# Reshaping a minibinder against a helix-turn-helix regulator

The starting design is a 90-residue helical minibinder that lays its first and fourth helices against a helix-turn-helix transcriptional regulator from Bacillota.

Target sequence: MIKNIAVPPGATIREQLENRGIPQKEFALRMGMSEKHISSLIGGYVKLDHNTALKLETVLGILAEFWDRFEYLYREQLKYQGESEGK

Starting binder sequence: SSPKSVREAAKDLLADVLEMFEQDPEKAVEVVEKIAGLVADDKKRKAYRKKLQEVSDDPIALEQSVLRIAARLSGKLSEDQIDKLAKAAQ

Computed backbone of the complex, before any changes:
Amino acid sequence: MIKNIAVPPGATIREQLENRGIPQKEFALRMGMSEKHISSLIGGYVKLDHNTALKLETVLGILAEFWDRFEYLYREQLKYQGESEGK
Amino acid sequence: SSPKSVREAAKDLLADVLEMFEQDPEKAVEVVEKIAGLVADDKKRKAYRKKLQEVSDDPIALEQSVLRIAARLSGKLSEDQIDKLAKAAQ
């Protein structure tokens, strides 16, 4: 019985891109990252580090501290589900 | 007002929401519900309130929901609306 599914920061990134009409390819260029890295970030498969949070603030206008907090909350949700083997 | 000025004001509001949640989660929920009342249609506003109620006893899910709604809606606010909300948050 799963009450809360872990929600990566990429859910918010995706919403921002959709609301602004920014194609993922253009977003990758503005972030200075490959499209593969952006796809992995959005899917929650790679860590959203503080450098990435600063870039997101520049590109999307949402505070780096928000992105840091989204990542922290996501990682805490993963612990609830017991899905982090590396602990 | 310029788009840059509105973006800076929205950043300040989001910083206030983040800090407010740390100190008083109920107040942060109230502010986010006010934001939704200003810029979201009734269907979305009711959905956000229902979501916040559903996760109210899960602090991690509650904070996540508050911050996501704030981030999603902040770009829809006018400079006057942001100034009003910032004063109410103090």
């Amino acid at each position: 019985m799963i009450k809360n599914i872990a929600v990566p920061p990429g859910a918010t990134i995706r919403e921002q891109l959709e609301n602004r009409g920014i194609p993922q390819k253009e977003f990758a260029l503005r972030m200075g990252m490959s499209e593969k890295h952006i796809s992995s970030l959005i899917g929650g498969y790679v860590k959203l580090d503080h450098n990435t949070a600063l870039k997101l603030e520049t590109v999307l206008g949402i505070l780096a501290e928000f992105w840091d907090r989204f990542e922290y909350l996501y990682r805490e949700q993963l612990k609830y589900q017991g899905e982090s083997e590396g602990k | 007002s310029s788009p840059k000025s509105v973006r800076e004001a929205a950043k300040d509001l989001l910083a206030d929401v983040l800090e407010m949640f740390e100190q008083d989660p109920e107040k942060a929920v109230e502010v986010v519900e006010k934001i939704a009342g200003l810029v979201a249609d009734d269907k979305k506003r009711k959905a956000y309130r229902k979501k916040l109620q559903e996760v109210s006893d899960d602090p991690i899910a509650l904070e996540q929901s508050v911050l996501r709604i704030a981030a999603r809606l902040s770009g829809k606010l006018s400079e006057d609306q942001i100034d009003k909300l910032a004063k109410a948050a103090q």

On binder helix 1, K11 forms a salt bridge with target E57, while L14 and L18 rest against target F66 and its neighbors. On helix 4, L67 covers target F66, R69 and F70, flanked by salt bridges from binder E63 to target R69 and binder R68 to target E15. Binder I60 and Q64 extend the interface toward target Q77.

All structures here are computed, and calculation rather than experiment decides whether a change strengthens, weakens or maintains binding. Each design carries replacements in the binder and is compared with the best so far, called the reference.

## R7S, I60L, A71V and R72A

Computed binding stays about the same. V71 reaches target I62 and F70 but lacks alanine's backbone hydrogen bond to target Q16. L60 loses touch with target L73 and Y80, and binder K11 gives up its salt bridge. Both replaced arginines were only grazing the target. Gains and losses may cancel, and the starting design remains the reference.

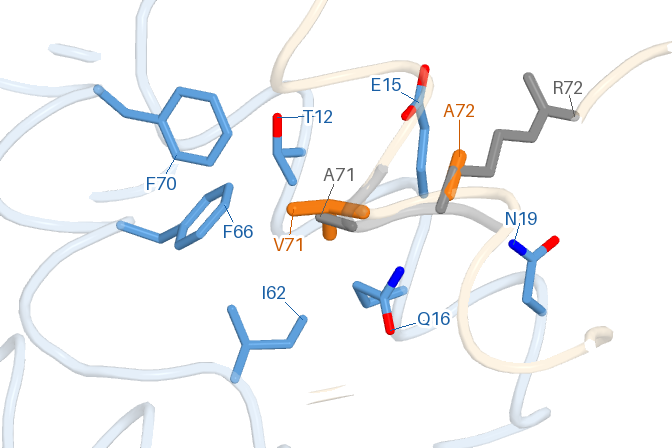
A71V and R72A near target Q16, I62 and F66, with old side chains in gray, new ones in orange and target residues in blue. Throughout, dashed lines are the polar contacts of just the one model drawn; the text counts only contacts that most of the models share.

## L18M, V55E, L67M and R68H

Computed binding goes down sharply. Both methionines keep the leucines' partners, and position 55 stays at the fringe. H68 hydrogen-bonds to target T12 and E15, but the salt bridge to E15 is gone. Histidine is shorter than arginine and mostly uncharged, so it may suit that acidic spot poorly, though the other replacements could contribute.

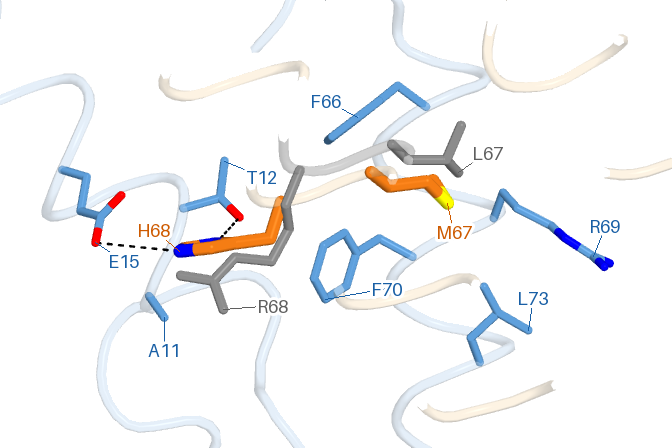
R68H and L67M with target T12, E15, F66 and F70.

## L18G and E63D

This pair is strongly disfavored by the calculation, which finds no reliable way to seat the binder. In the reference, both positions touch target R69. Glycine removes the leucine's nonpolar surface and tends to loosen helices, while aspartate keeps glutamate's charge on a shorter arm. Either could matter.

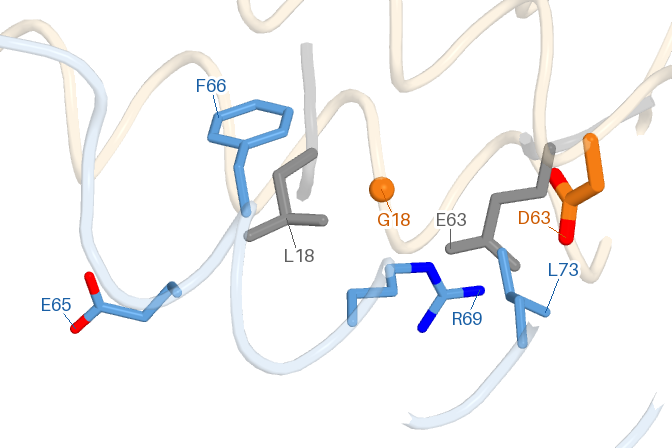
E63D and L18G with target E65, F66, R69 and L73.

## L18F, A61S, E63D and L67T

These replacements are predicted to impair binding severely. The binder's placement is too uncertain to read new contacts. Three of the altered residues originally surround target R69, so a bulky ring, a shortened acid and a small polar threonine all arrive at one patch, plausibly spoiling its fit.

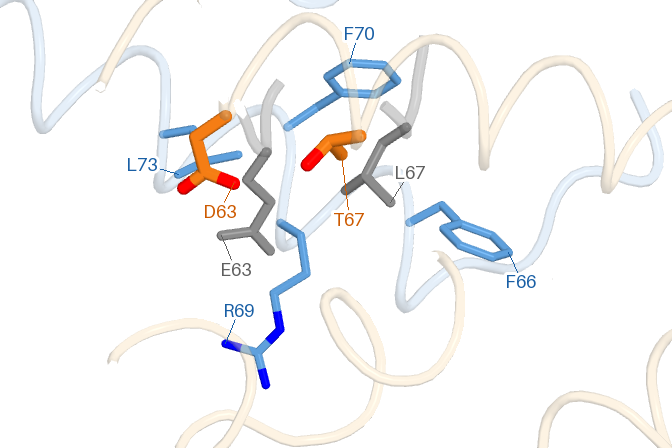
L67T and E63D with target F66, R69, F70 and L73.

## L14Q and L67M

Computed binding goes up, and this design becomes the reference. L14 offered only nonpolar contact with target I62 and F66. Q14 keeps both, adds target L63, and hydrogen-bonds to the backbone of target G61 and L63. Loops often leave backbone groups free to bond, and glutamine's amide can both donate and accept.

M67 retains the leucine's partners, while binder A70 now meets target F66 and binder Q64 meets target L73. The new hydrogen bonds are an attractive explanation, but neither replacement is tested alone.

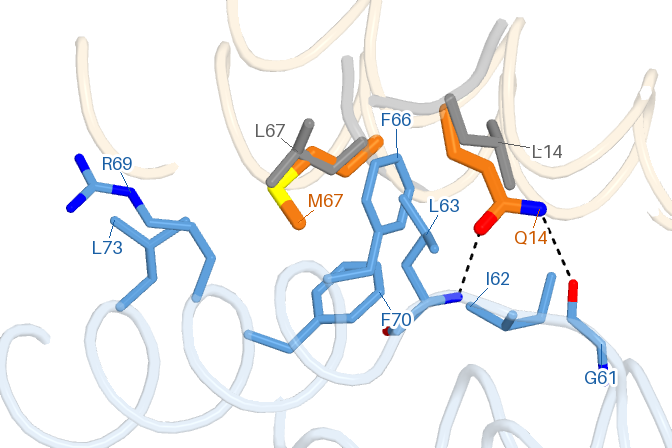
L14Q and L67M with target G61, I62, L63, F66 and F70.

## R7E, E63A, Q64N and R72I

The set is predicted to destabilize the complex substantially. In the new reference, binder R7 hydrogen-bonds to the backbone of target E57 and T58, and binder R72 pairs with target E15. Those links disappear, along with the salt bridge from position 63 to target R69. The shorter N64 also misses glutamine's hydrogen bonds to target V7 and Q77. Binder E22 picks up target R69, apparently without making up for so many polar losses.

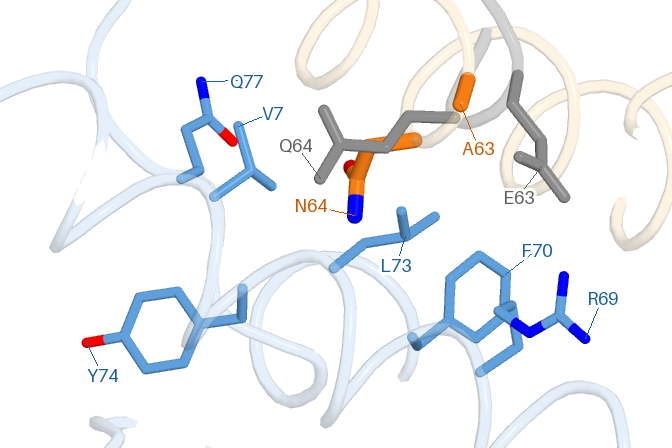
Q64N and E63A with target V7, R69, L73 and Q77.

## R7N, M67Y, A71L and R72Y

Here computed binding goes down. Y67 keeps methionine's partners, and L71 gains target I62, F66 and F70 while dropping the backbone hydrogen bond to target Q16. N7 has no lasting contact, and Y72 leans on target N19 instead of pairing with E15. The extra nonpolar contact seems a poor trade for these polar links.

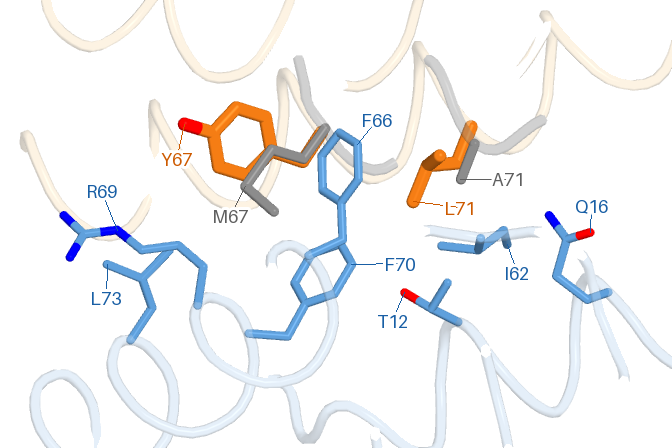
M67Y and A71L with target Q16, I62, F66 and F70.

## K11E and Q14I

The pair is predicted to impair binding. E11 puts a negative charge beside target E57, turning a salt bridge into likely repulsion. I14 still touches target I62 and F66, but its side chain cannot hydrogen-bond to the loop backbone. Both changes offer a reasonable explanation, and their shares cannot be separated.

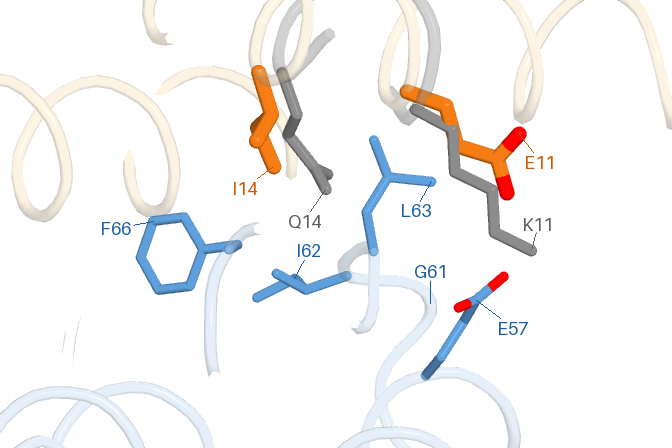
Q14I and K11E with target E57, G61, I62, L63 and F66.

## Q14H, E54D, P59W and R72S

Computed binding goes down by a wide margin. Although polar, H14 does not reproduce glutamine's bonds to target G61 and L63, suggesting that geometry matters here. S72 swaps the salt bridge with target E15 for a hydrogen bond to target N19. Positions 54 and 59 have no regular target contact before or after, so any effect from them is likely indirect.

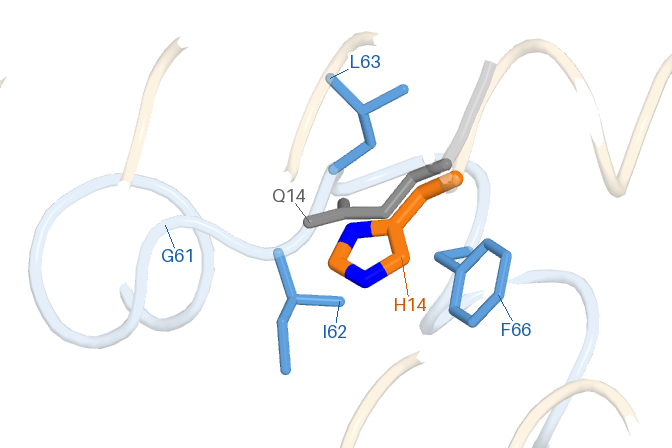
Q14H with target G61, I62, L63 and F66.

## L18D, E63F, A71V and R72Q

The calculation heavily disfavors this design and yields no trustworthy arrangement of the complex. D18 would bring an acid to where leucine lay against target E65 and F66. F63 and Q72 lack the charges that paired with target R69 and E15. A71V appeared earlier in a design with unchanged computed binding, making it a less obvious suspect.

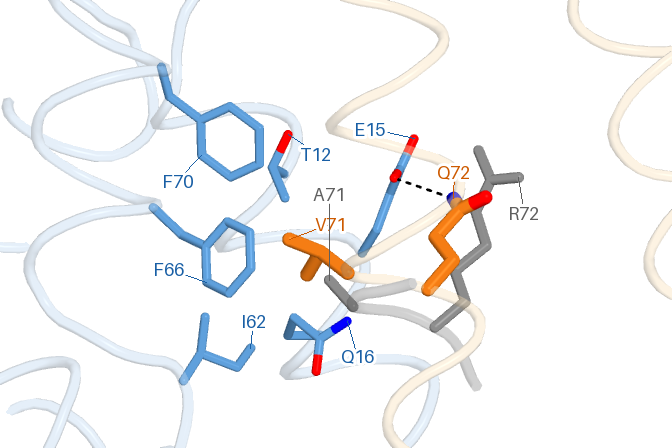
A71V and R72Q with target E15, Q16, I62 and F66.

## D24S and Q64T

Computed binding is essentially unchanged, and the reference stays. Position 24 does not engage the target with either side chain. T64 rests against target V7, giving up glutamine's hydrogen bonds to V7 and Q77. Meanwhile binder D58 bonds to target Q77 and binder R68 reaches V7, so neighbors may be compensating.

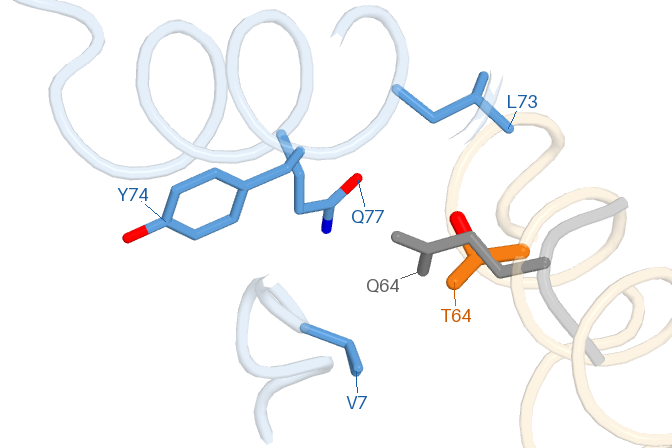
Q64T with target V7, L73, Y74 and Q77.

## Q14K and E63Q

Together these are predicted to destabilize the complex greatly. K14 touches target I62 and F66 without bonding to the loop backbone. Q63 is almost the same shape as glutamate and still lies against target R69 and L73, but it cannot form a salt bridge. Keeping the side chains in contact appears insufficient when their polar pairings go.

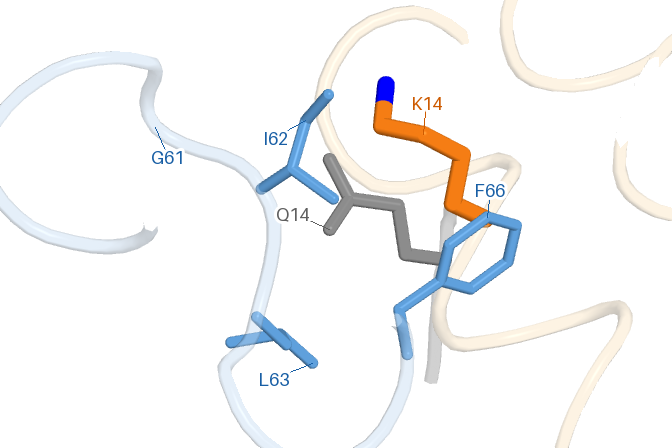
Q14K with target G61, I62, L63 and F66.

## R7Y, M67A, R68N and A70V

Computed binding goes down steeply, and the model cannot settle on a dependable placement. Alanine would leave much of methionine's space over target F66 and F70 empty, and N68 lacks the charge to pair with target E15. Positions 7 and 70 also touch the target in the reference, so no single cause stands out.

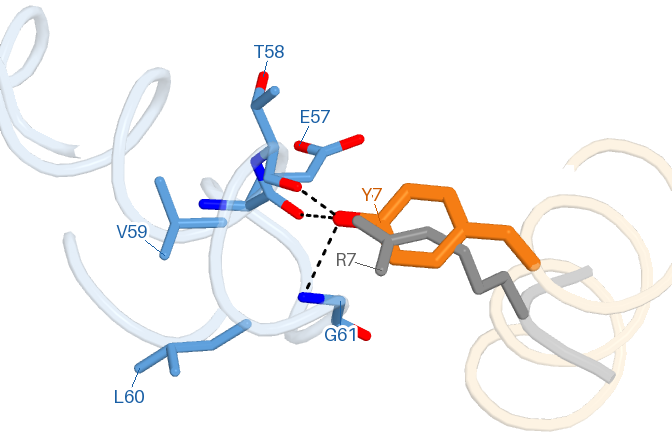
R7Y with target E57, T58, V59, L60 and G61.

## D58T and E63G

These two are predicted to impair binding drastically. T58 loses aspartate's hydrogen bond to target N4. G63 only brushes target L73, has no charge for target R69, and may also weaken helix 4. Binder E22 again pairs with that arginine, and again the substitute seems inadequate.

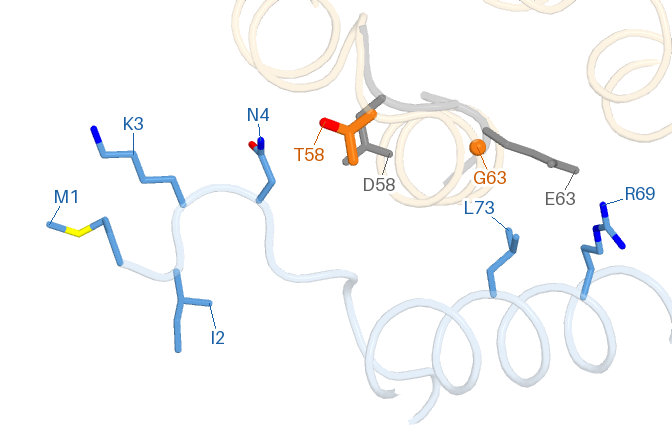
E63G and D58T with target N4, R69 and L73.

## Q14I, A15L, E63A and A71L

This more hydrophobic design is strongly disfavored by the calculation. L15 gains contact with target L63 and E65, and L71 with target I62 and F66. However, position 14 loses its loop hydrogen bonds, position 71 its bond to target Q16, and both position 63 and the unchanged K11 their salt bridges. Added nonpolar bulk apparently cannot stand in for them.

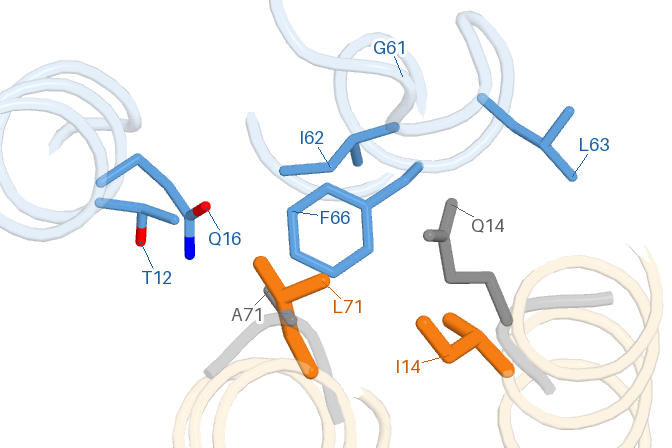
Q14I and A71L with target Q16, G61, I62, L63 and F66.

## D16A, Q64T, S74I and G75E

The combination is predicted to improve binding and becomes the reference. E75 forms a salt bridge with target R20, where glycine made no lasting contact. T64 again sits against target V7, with binder D58 taking over the bond to target Q77. Neither A16 nor I74 consistently touches the target.

Since Q64T made little difference alongside D24S, the new salt bridge is a plausible source of the gain. Alanine and glutamate also favor helices more than the aspartate and glycine they replace, which could help.

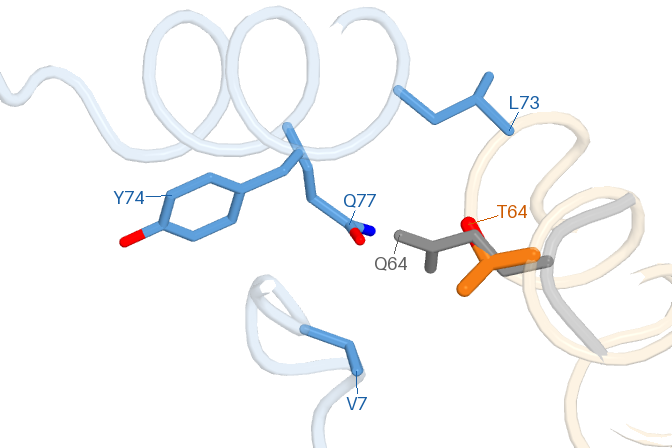
Q64T with target V7, L73, Y74 and Q77.

## K11Y, L18M, D58G and R72V

Computed binding goes down a long way. Y11 keeps lysine's neighbors but trades the salt bridge with target E57 for a hydrogen bond to its backbone. G58 loses the bonds to target N4 and Q77, and V72 touches target E15 without a complementary charge. M18 retains leucine's partners, so the polar losses are the more visible explanation.

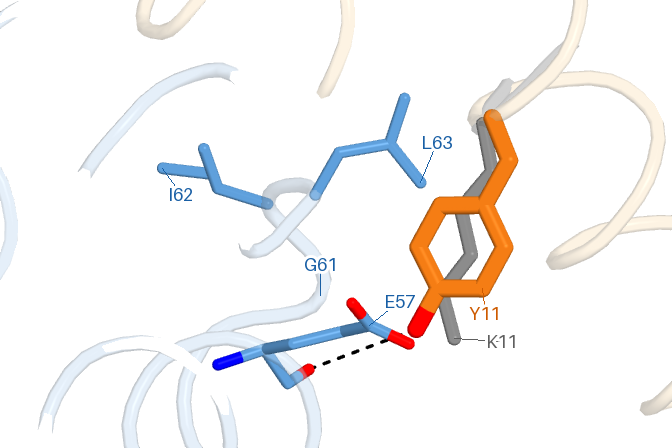
K11Y with target E57, G61, I62 and L63.

## The final design

The best design carries L14Q and L67M together with D16A, Q64T, S74I and G75E. It is predicted to bind better than the start, and its interface is modelled with confidence.

Final binder sequence: SSPKSVREAAKDLQAAVLEMFEQDPEKAVEVVEKIAGLVADDKKRKAYRKKLQEVSDDPIALETSVMRIAARLIEKLSEDQIDKLAKAAQ

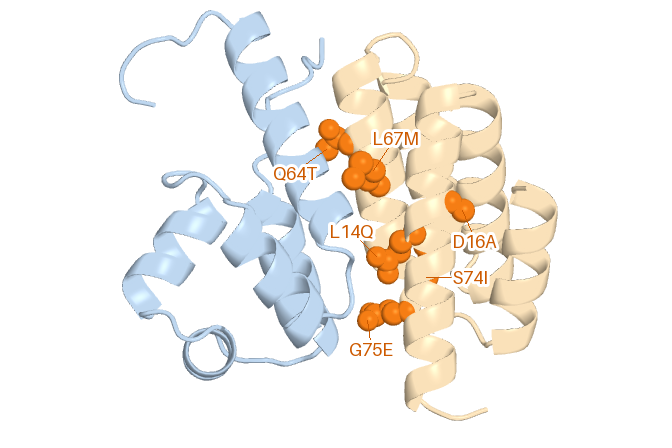
The whole final complex, with the target in pale blue, the binder in pale orange and side chains that differ from the start as orange spheres.

## What this target wants from a binder

The predictions favor a nonpolar center over target F66 and F70, supplied by leucine at binder position 18, methionine or leucine at 67, and alanines at 70 and 71. Beside it, they favor glutamine at 14, whose amide bonds to the backbone of target G61 and L63.

Around that center, the favored charges complement the target: binder K11 for target E57, binder E63 for target R69, binder R68 and R72 for target E15, and binder E75 for target R20. Binder R7 and D58 add hydrogen bonds at the edges. Position 64 accepts glutamine or threonine against target V7, and I60 covers target L73 and its neighbors.

The calculations argue most consistently against replacing binder L18, E63 or, once installed, Q14, although each was only ever changed alongside other positions. They also suggest avoiding an acid opposite target E57, small side chains at binder position 67, and trading well-placed polar groups for hydrophobic bulk.